Biochemist: The target is the putative HTH-type transcriptional regulator YvdT from Vibrio.

Target sequence: MPWKPQHTLDTREKILSSAAKLFTHRGYDGVGIDEIMSDVGLTRGVFYMYFSSKSDLYCDALLKAAQHSRNQLLLHCKGDDGLLEQVEQYLSVEHREGKHAYCPLAYLVTDIAHQDEKVRDTYTQIFQKFVMQIQNQGNGAVNHRKAIQSAIMMIGGLAVSRALNDDELAKEVLVSCQKQLDTKDDLVEYRE

Starting binder: QEDEDEDEEEYLMYQEFAEFFRKNGKKNKDSEEYKRKRKEFFEFFEDMTEEDEELMMEFFQSQ

Folding the sequences together gives this model.
Amino acid sequence: MPWKPQHTLDTREKILSSAAKLFTHRGYDGVGIDEIMSDVGLTRGVFYMYFSSKSDLYCDALLKAAQHSRNQLLLHCKGDDGLLEQVEQYLSVEHREGKHAYCPLAYLVTDIAHQDEKVRDTYTQIFQKFVMQIQNQGNGAVNHRKAIQSAIMMIGGLAVSRALNDDELAKEVLVSCQKQLDTKDDLVEYRE
Amino acid sequence: QEDEDEDEEEYLMYQEFAEFFRKNGKKNKDSEEYKRKRKEFFEFFEDMTEEDEELMMEFFQSQ
């Protein structure tokens, strides 16, 4: 049988999915190409069929983790749910635990600061999309400044909660951030 | 950092093998140069399996 494009797409996605999870939980320096390829049961050489470097894979993995995490969080929202429900899902114990969603904006914020320009460009793009999504969900009621402030509260709240080894304090951090974003003065209310 | 340096060199060697097999596909399979290059390729990646070699060879030759 000659080689087929379906096989290539399946294999590339396996590598990317493994990398997205491993990099997001362990950081760039915590995971090597060998470990990623071993996780999917492939020889290291197969990596070069799909990616030219670890840094290229990391950039694609960040994008994959972000899209995957958004999709997972939206599964818990009902229909065209408002901004407040999305904030609640983002700042959840489930997201802190990272089994299904692991947004790289929060999971990797300090790691990215030490990476090369290409990686930092990718993180910046993900952040810009995140801010834009907050604005869109506010239906014009959330200006750009408030969207940035909301994004920082969500990302920072999740990141800090993950660093804490006191589960009750971590829950308090998540809830405090949710409540700050739920106030009429700070998070512009939904327009019905 | 050391992983990035190694994968850059490995990628260049990968590219050399890929270009050779793309150019020397089916019409050159029986040549001594082809046989030697294929053995070098199989041995270059320490953990190469026959399955993965076949996958990579089919990919190169489909280019």

Structural biologist: Every structure and every effect on binding here is computed from a predicted interface rather than measured.

Biochemist: What happens with the binder mutant E4A/F45I?

Structural biologist: Predicted affinity falls sharply, and the parent sequence stays. In the parent, loop residue Glu4 hydrogen-bonds to target Tyr28, while loop residue Phe45 rests against target Gly45 and Tyr48. Alanine cannot make that hydrogen bond, and branched isoleucine may cover the surface less well than a flat ring. The mutant cannot be placed reliably on the target, however, and neither mutation can be singled out.

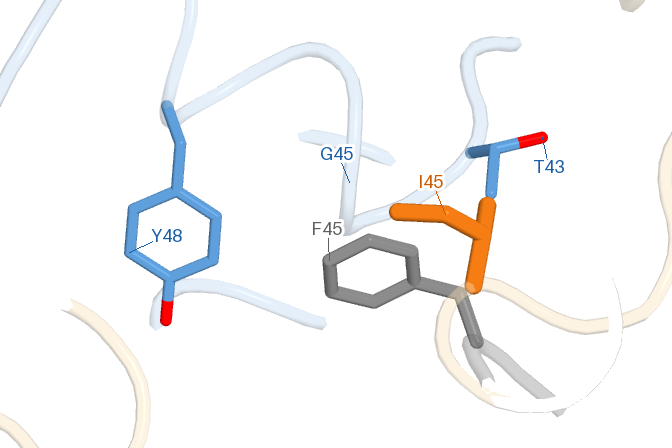
F45I, laid onto the parent's pose, near target Thr43, Gly45 and Tyr48, with the old side chain gray, the new one orange and target residues blue. Each close-up shows one of several predicted models, with close polar atoms joined by dashes; the discussion ignores those that don't recur across predictions.

Biochemist: How does Y14F/D52E fare?

Structural biologist: It outperforms in silico and becomes the parent sequence. In binder helix 1, Phe14 lies against target Tyr48 and Met49 as tyrosine did, so the hydroxyl seems dispensable. In helix 3, Glu52 keeps aspartate's hydrogen bonding to target Thr43, backbone included, and its packing against Thr43 and Val46. Binder Met48 now meets target Gly45, while binder Met56 leaves Gly45 and Val46. A less polar ring or a longer acid could fit better, but their contributions are not separated.

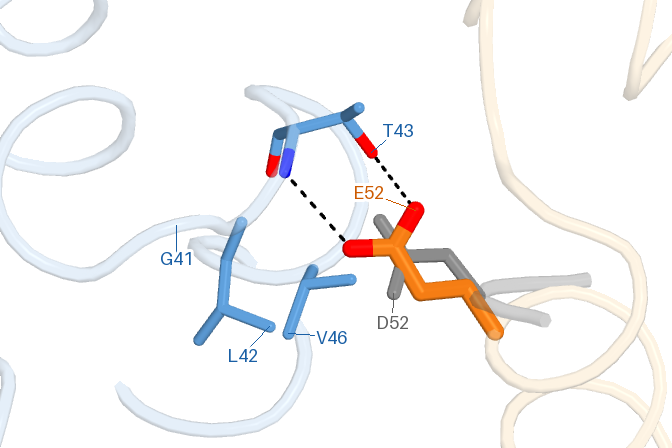
D52E beside target Gly41, Leu42, Thr43 and Val46.

Biochemist: And D30N/E58D?

Structural biologist: Predicted affinity is essentially unchanged, so neither is kept. Binder position 30, in a loop, has no lasting contact with the target as either acid or amide. In helix 3, Glu58 only grazes target Met1 and Trp3, and the shorter Asp58 settles against Pro2 without evident benefit.

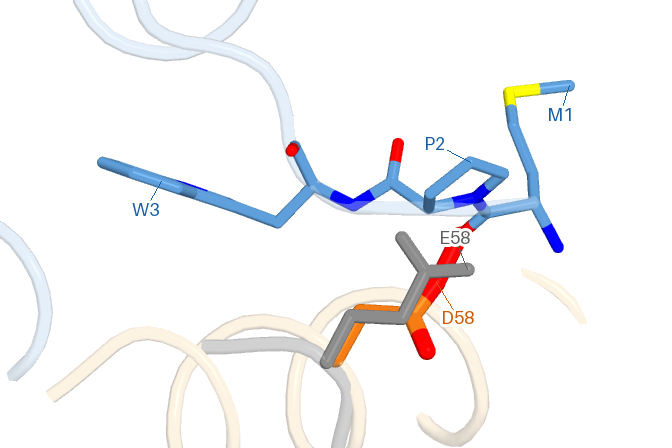
E58D with target Met1, Pro2 and Trp3.

Biochemist: What does E58D do alone?

Structural biologist: It ties with the parent sequence, which stays. Binder Asp58 now leans on target Trp3, while binder Phe59 loses contact with that ring, and binder Glu4 comes near the like-charged target Asp29. These rearrangements add up to no clear difference.

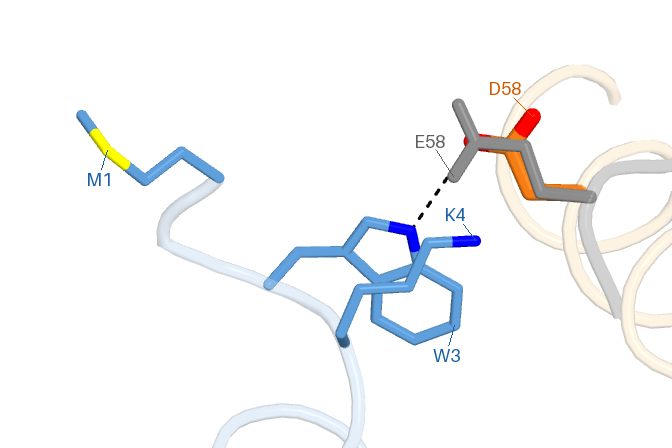
E58D alongside target Met1, Trp3 and Lys4.

Biochemist: Where does Y11L/E46A come out?

Structural biologist: It is inferior by the score and is dropped. Binder loop position 46 makes no stable contact before or after. In helix 1, Leu11 still touches target Tyr48 and Ser52, as Tyr11 did, but binder Phe14 loses target Met49. Binder Asp7 trades its hydrogen bond to the backbone of target Lys54 for a salt bridge with Arg44, and binder Glu4 again nears target Asp29. The broad tyrosine ring may seat this helix better, although E46A could contribute.

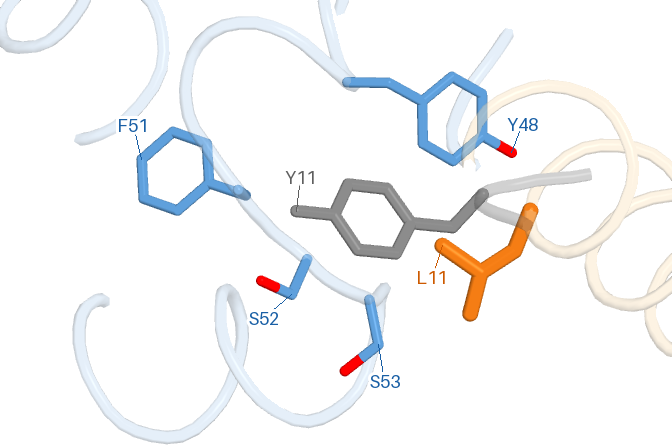
Y11L among target Tyr48, Phe51, Ser52 and Ser53.

Biochemist: What about L55M?

Structural biologist: Predicted affinity holds level, and leucine stays. Binder Leu55, in helix 3, touches target Trp3, whereas the more flexible methionine reaches Val46 and Met49. It appears to exchange one hydrophobic contact surface for a comparable one.

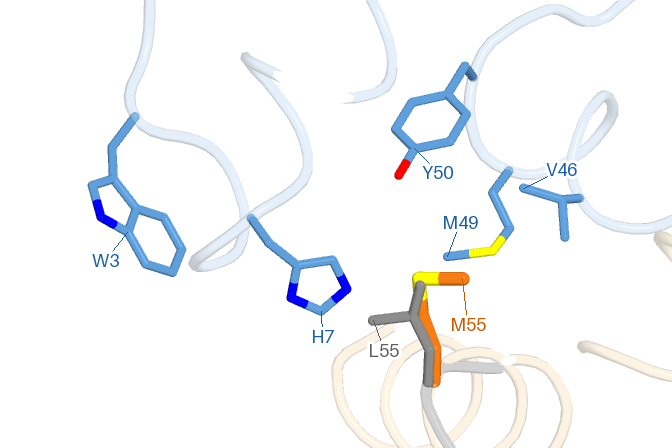
L55M surrounded by target Trp3, His7, Val46, Met49 and Tyr50.

Biochemist: What is the result for E4L/R38K?

Structural biologist: Predicted affinity rises, and both mutations enter the parent sequence. Binder Leu4 gives up glutamate's hydrogen bond to target Tyr28 and finds no regular partner, while position 38, in helix 2, stays clear of the target as arginine or lysine. The contacts do not explain the gain. Removing an acid that came near target Asp116 or Asp29 in some earlier models might help, but that is speculation.

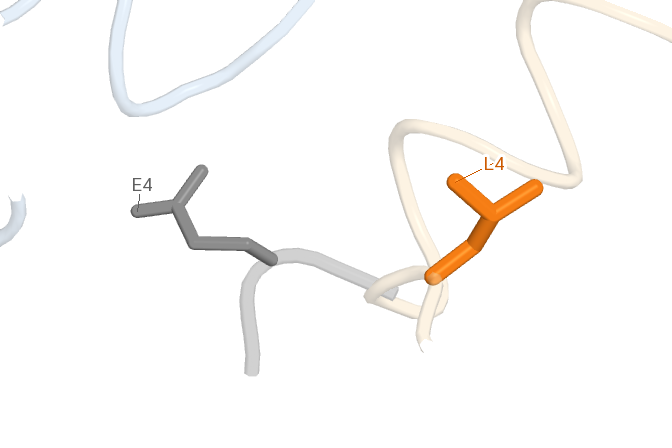
E4L, with the old binder laid onto the new pose and no target residue close enough to draw.

Biochemist: How about F41L?

Structural biologist: This mutant is superior by the score, so Leu41 is carried forward. Neither side chain at this helix 2 position engages the target. Elsewhere, binder Leu55 gains target His7, and binder Met56 replaces binder Met48 against target Gly45. The smaller side chain may alter the binder's internal packing and let helix 3 sit more favorably.

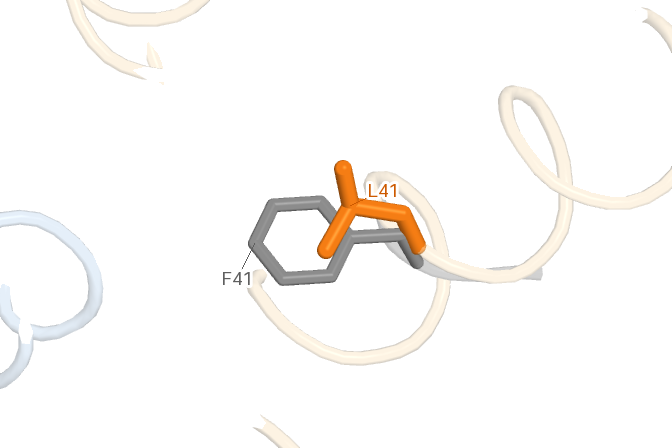
F41L, with no target residue near enough to be shown.

Biochemist: What comes of L12R/M48L?

Structural biologist: Predicted affinity decreases, and the pair is discarded. Binder position 12, in helix 1, has no persistent target contact either way. Loop residue Met48 only brushes target Thr43, Gly45 and Val46, whereas Leu48 presses on Thr43 and Gly45, and binder Met56 loses Gly45. Leucine may displace Met56, or Arg12 may unsettle the binder's own fold; the pair cannot distinguish these.

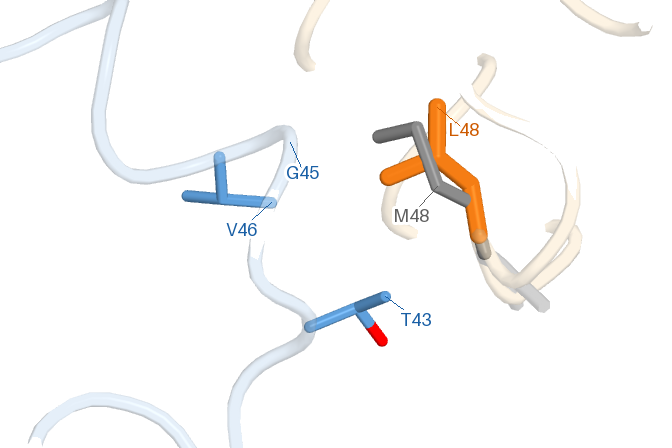
M48L next to target Thr43, Gly45 and Val46.

Biochemist: And K27E/E58D?

Structural biologist: There is no real difference in silico, so the parent sequence stands. The charge reversal at binder loop position 27 lies away from the interface. Shortening binder Glu58 removes its faint touch on target Trp3, which again suggests that this contact matters little.

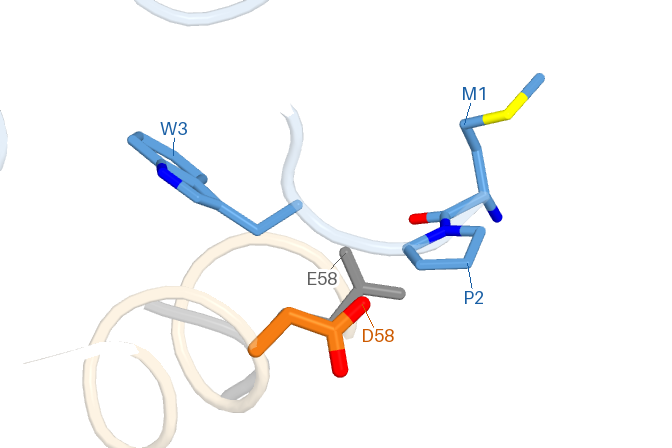
E58D near target Met1, Pro2 and Trp3.

Biochemist: How does E10L/F59M compare?

Structural biologist: Predicted affinity is much lower, and neither is retained. Binder Glu10, in helix 1, forms a salt bridge with target Arg44 and a hydrogen bond with Tyr48; leucine keeps only the packing against Tyr48. In helix 3, Phe59 spans target Trp3 and Met49, but Met59 reaches only Met49. Binder Asp7 switches from the target's Lys54 backbone to Arg44, and binder Met48 takes over target Gly45 from Met56. Both the lost polar pairing and the lost aromatic contact could be costly.

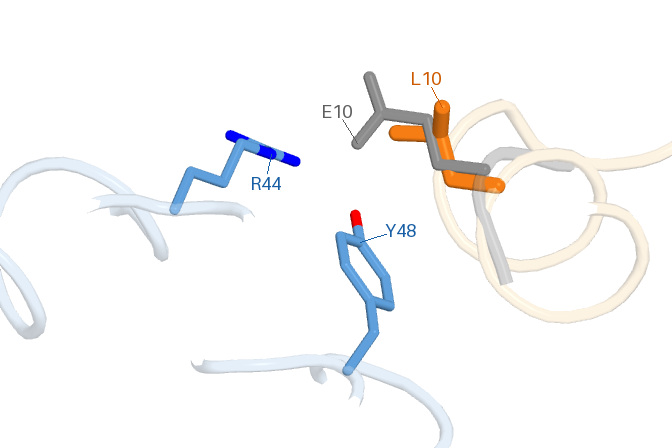
E10L facing target Arg44 and Tyr48.

Biochemist: What does L55M do in the current parent sequence?

Structural biologist: It scores on a par with leucine and is not adopted. Binder Leu55 now contacts target Trp3, His7 and Met49, and methionine keeps Trp3 and Met49 while missing His7. Either nonpolar side chain seems adequate here.

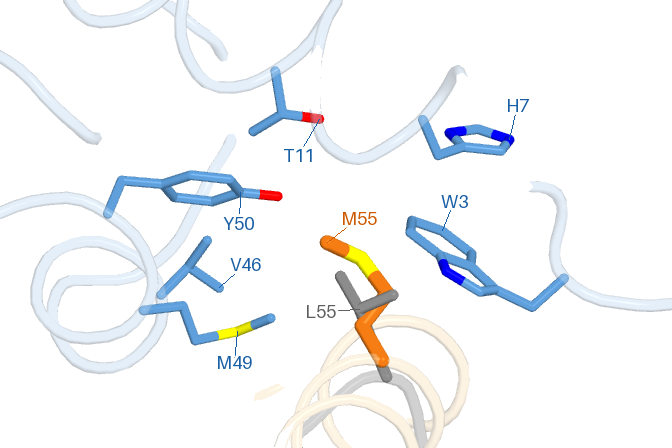
L55M amid target Trp3, His7, Thr11, Val46, Met49 and Tyr50.

Biochemist: What about E32P?

Structural biologist: Predicted affinity barely moves, so glutamate remains. Binder position 32, early in helix 2, does not engage the target with either residue, and proline is often tolerated near a helix's start. Binder Met48 picks up target Gly45, and binder Glu58 gains contact with target Pro2 and a hydrogen bond to the Trp3 backbone, yet these bring no clear advantage.

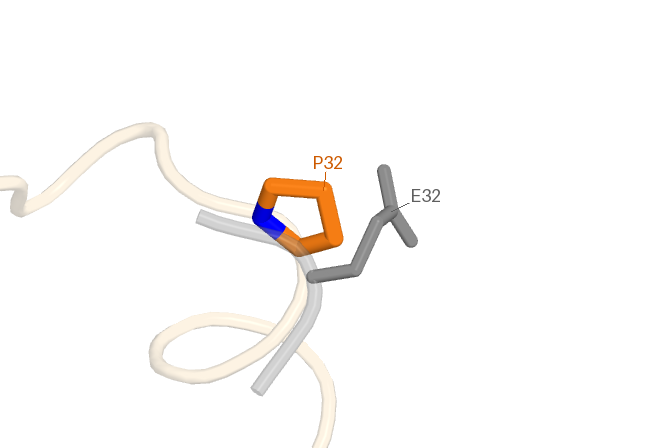
E32P, with no target residue within drawing range.

Biochemist: And D3N/K26P?

Structural biologist: The mutant matches the parent sequence in silico and is set aside. Both binder positions are in loops and lack consistent target contacts before and after. Asp3 formed a salt bridge with target Lys54 in the starting design, but that is already absent in this parent, so neutralizing it presumably costs little.

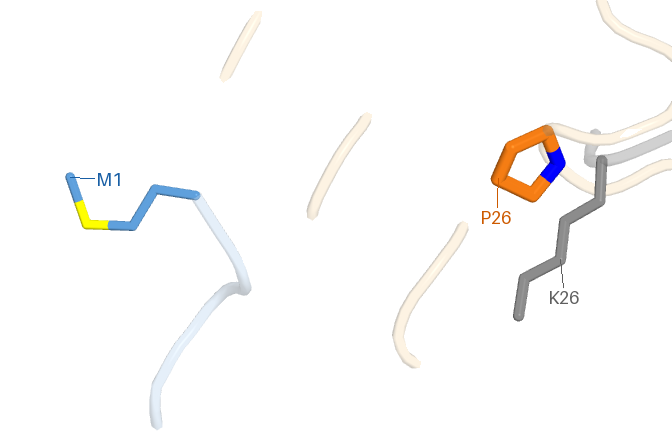
K26P with target Met1.

Biochemist: What happens with E10R/F45M?

Structural biologist: It underperforms badly in silico and is rejected. Binder Arg10 still packs against and hydrogen-bonds to target Tyr48, but it puts a positive charge beside target Arg44, where glutamate made a salt bridge. Binder Met45 keeps target Gly45 but loses the contact with Tyr48 that phenylalanine provided. Binder Met56 also leaves Gly45, and binder Asp7 pairs with Arg44. Repulsion and reduced aromatic packing are both plausible causes.

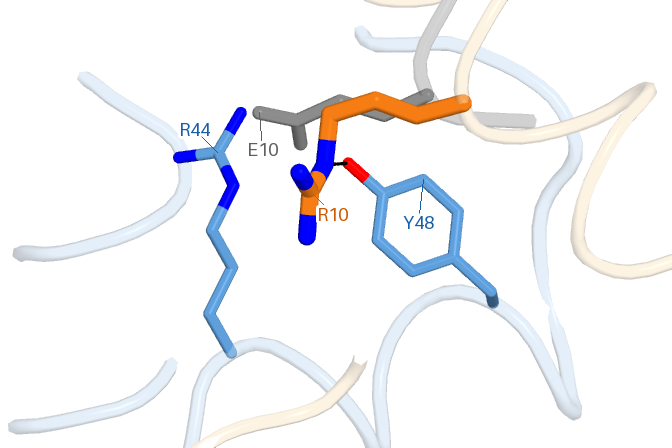
E10R beside target Arg44 and Tyr48.

Biochemist: How does F14K/E52A turn out?

Structural biologist: Predicted affinity falls steeply, leaving the parent sequence in place. No dependable binding arrangement emerges, so I can only reason from the parent's contacts. Binder Lys14 would bring a charge to the surface of target Tyr48 and Met49 that phenylalanine covers. Binder Ala52 lacks the carboxylate that hydrogen-bonds to target Thr43 and offers less to pack against Val46. Either loss could be damaging.

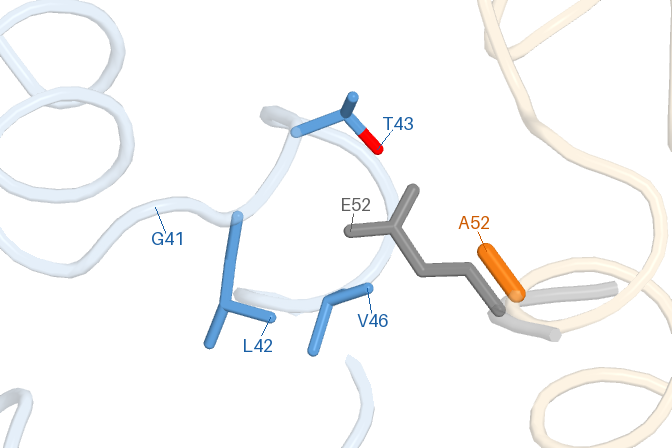
E52A, laid onto the parent's pose, near target Gly41, Leu42, Thr43 and Val46.

Biochemist: What about E10F?

Structural biologist: Predicted affinity is lower, so Glu10 stays. Binder Phe10 lies against target Arg44 and Tyr48 but forms neither the salt bridge nor the hydrogen bond. Binder Asp7 again pairs with Arg44, without making up the deficit. This single mutation suggests that packing cannot replace the acid, consistent with the leucine and arginine mutants.

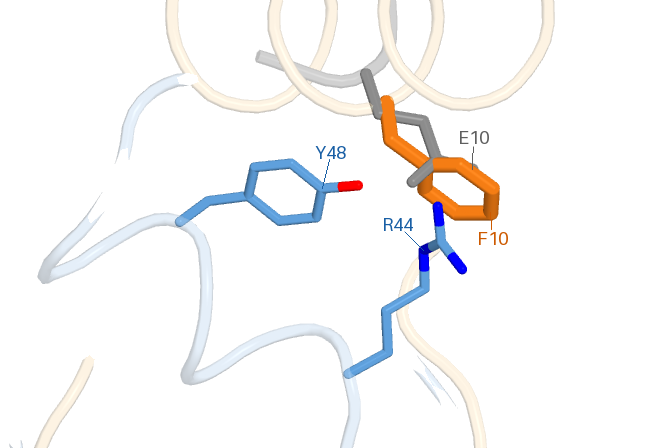
E10F against target Arg44 and Tyr48.

Biochemist: Which design is best overall?

Structural biologist: The one carrying E4L/Y14F/R38K/F41L/D52E. Its predicted affinity is far higher than the starting binder's, and its interface is modelled with confidence.

Final binder: QEDLDEDEEEYLMFQEFAEFFRKNGKKNKDSEEYKRKKKELFEFFEDMTEEEEELMMEFFQSQ

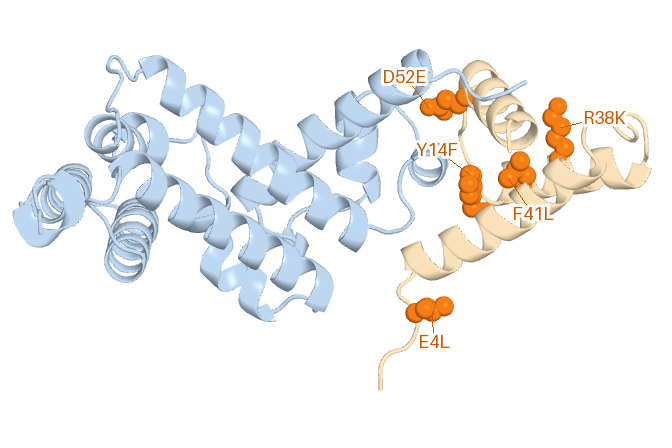
The whole final complex, with the target pale blue, the binder pale orange and side chains that differ from the start as orange spheres.

Biochemist: What does this target want from a binder?

Structural biologist: The predictions favor aromatic and hydrophobic cover over target Gly45, Tyr48 and Met49, flanked by acids. On the binder, Tyr11 meets target Tyr48 and Ser52, Phe14 meets Tyr48 and Met49, and Phe45 meets Gly45 and Tyr48. From helix 3, Met56 covers target Gly45 and Met49, Phe59 spans Trp3 and Met49, and position 55 accepts leucine or methionine on that same patch.

The clearest polar preference is binder Glu10, paired with target Arg44 and Tyr48. Binder Glu52 hydrogen-bonds to target Thr43, and binder Asp7 to the backbone of target Lys54. Away from the interface, the predictions favor leucine at binder position 41 and the Leu4/Lys38 pair, while the mutations tried at 3, 26, 27, 30, 32 and 58 appear neutral.

They disfavor a nonpolar or positive side chain at binder position 10. They also caution against replacing the rings at 11, 14, 45 and 59 with nonaromatic side chains, removing the acid at 52, or introducing Arg12 with Leu48, although that evidence comes only from paired mutations.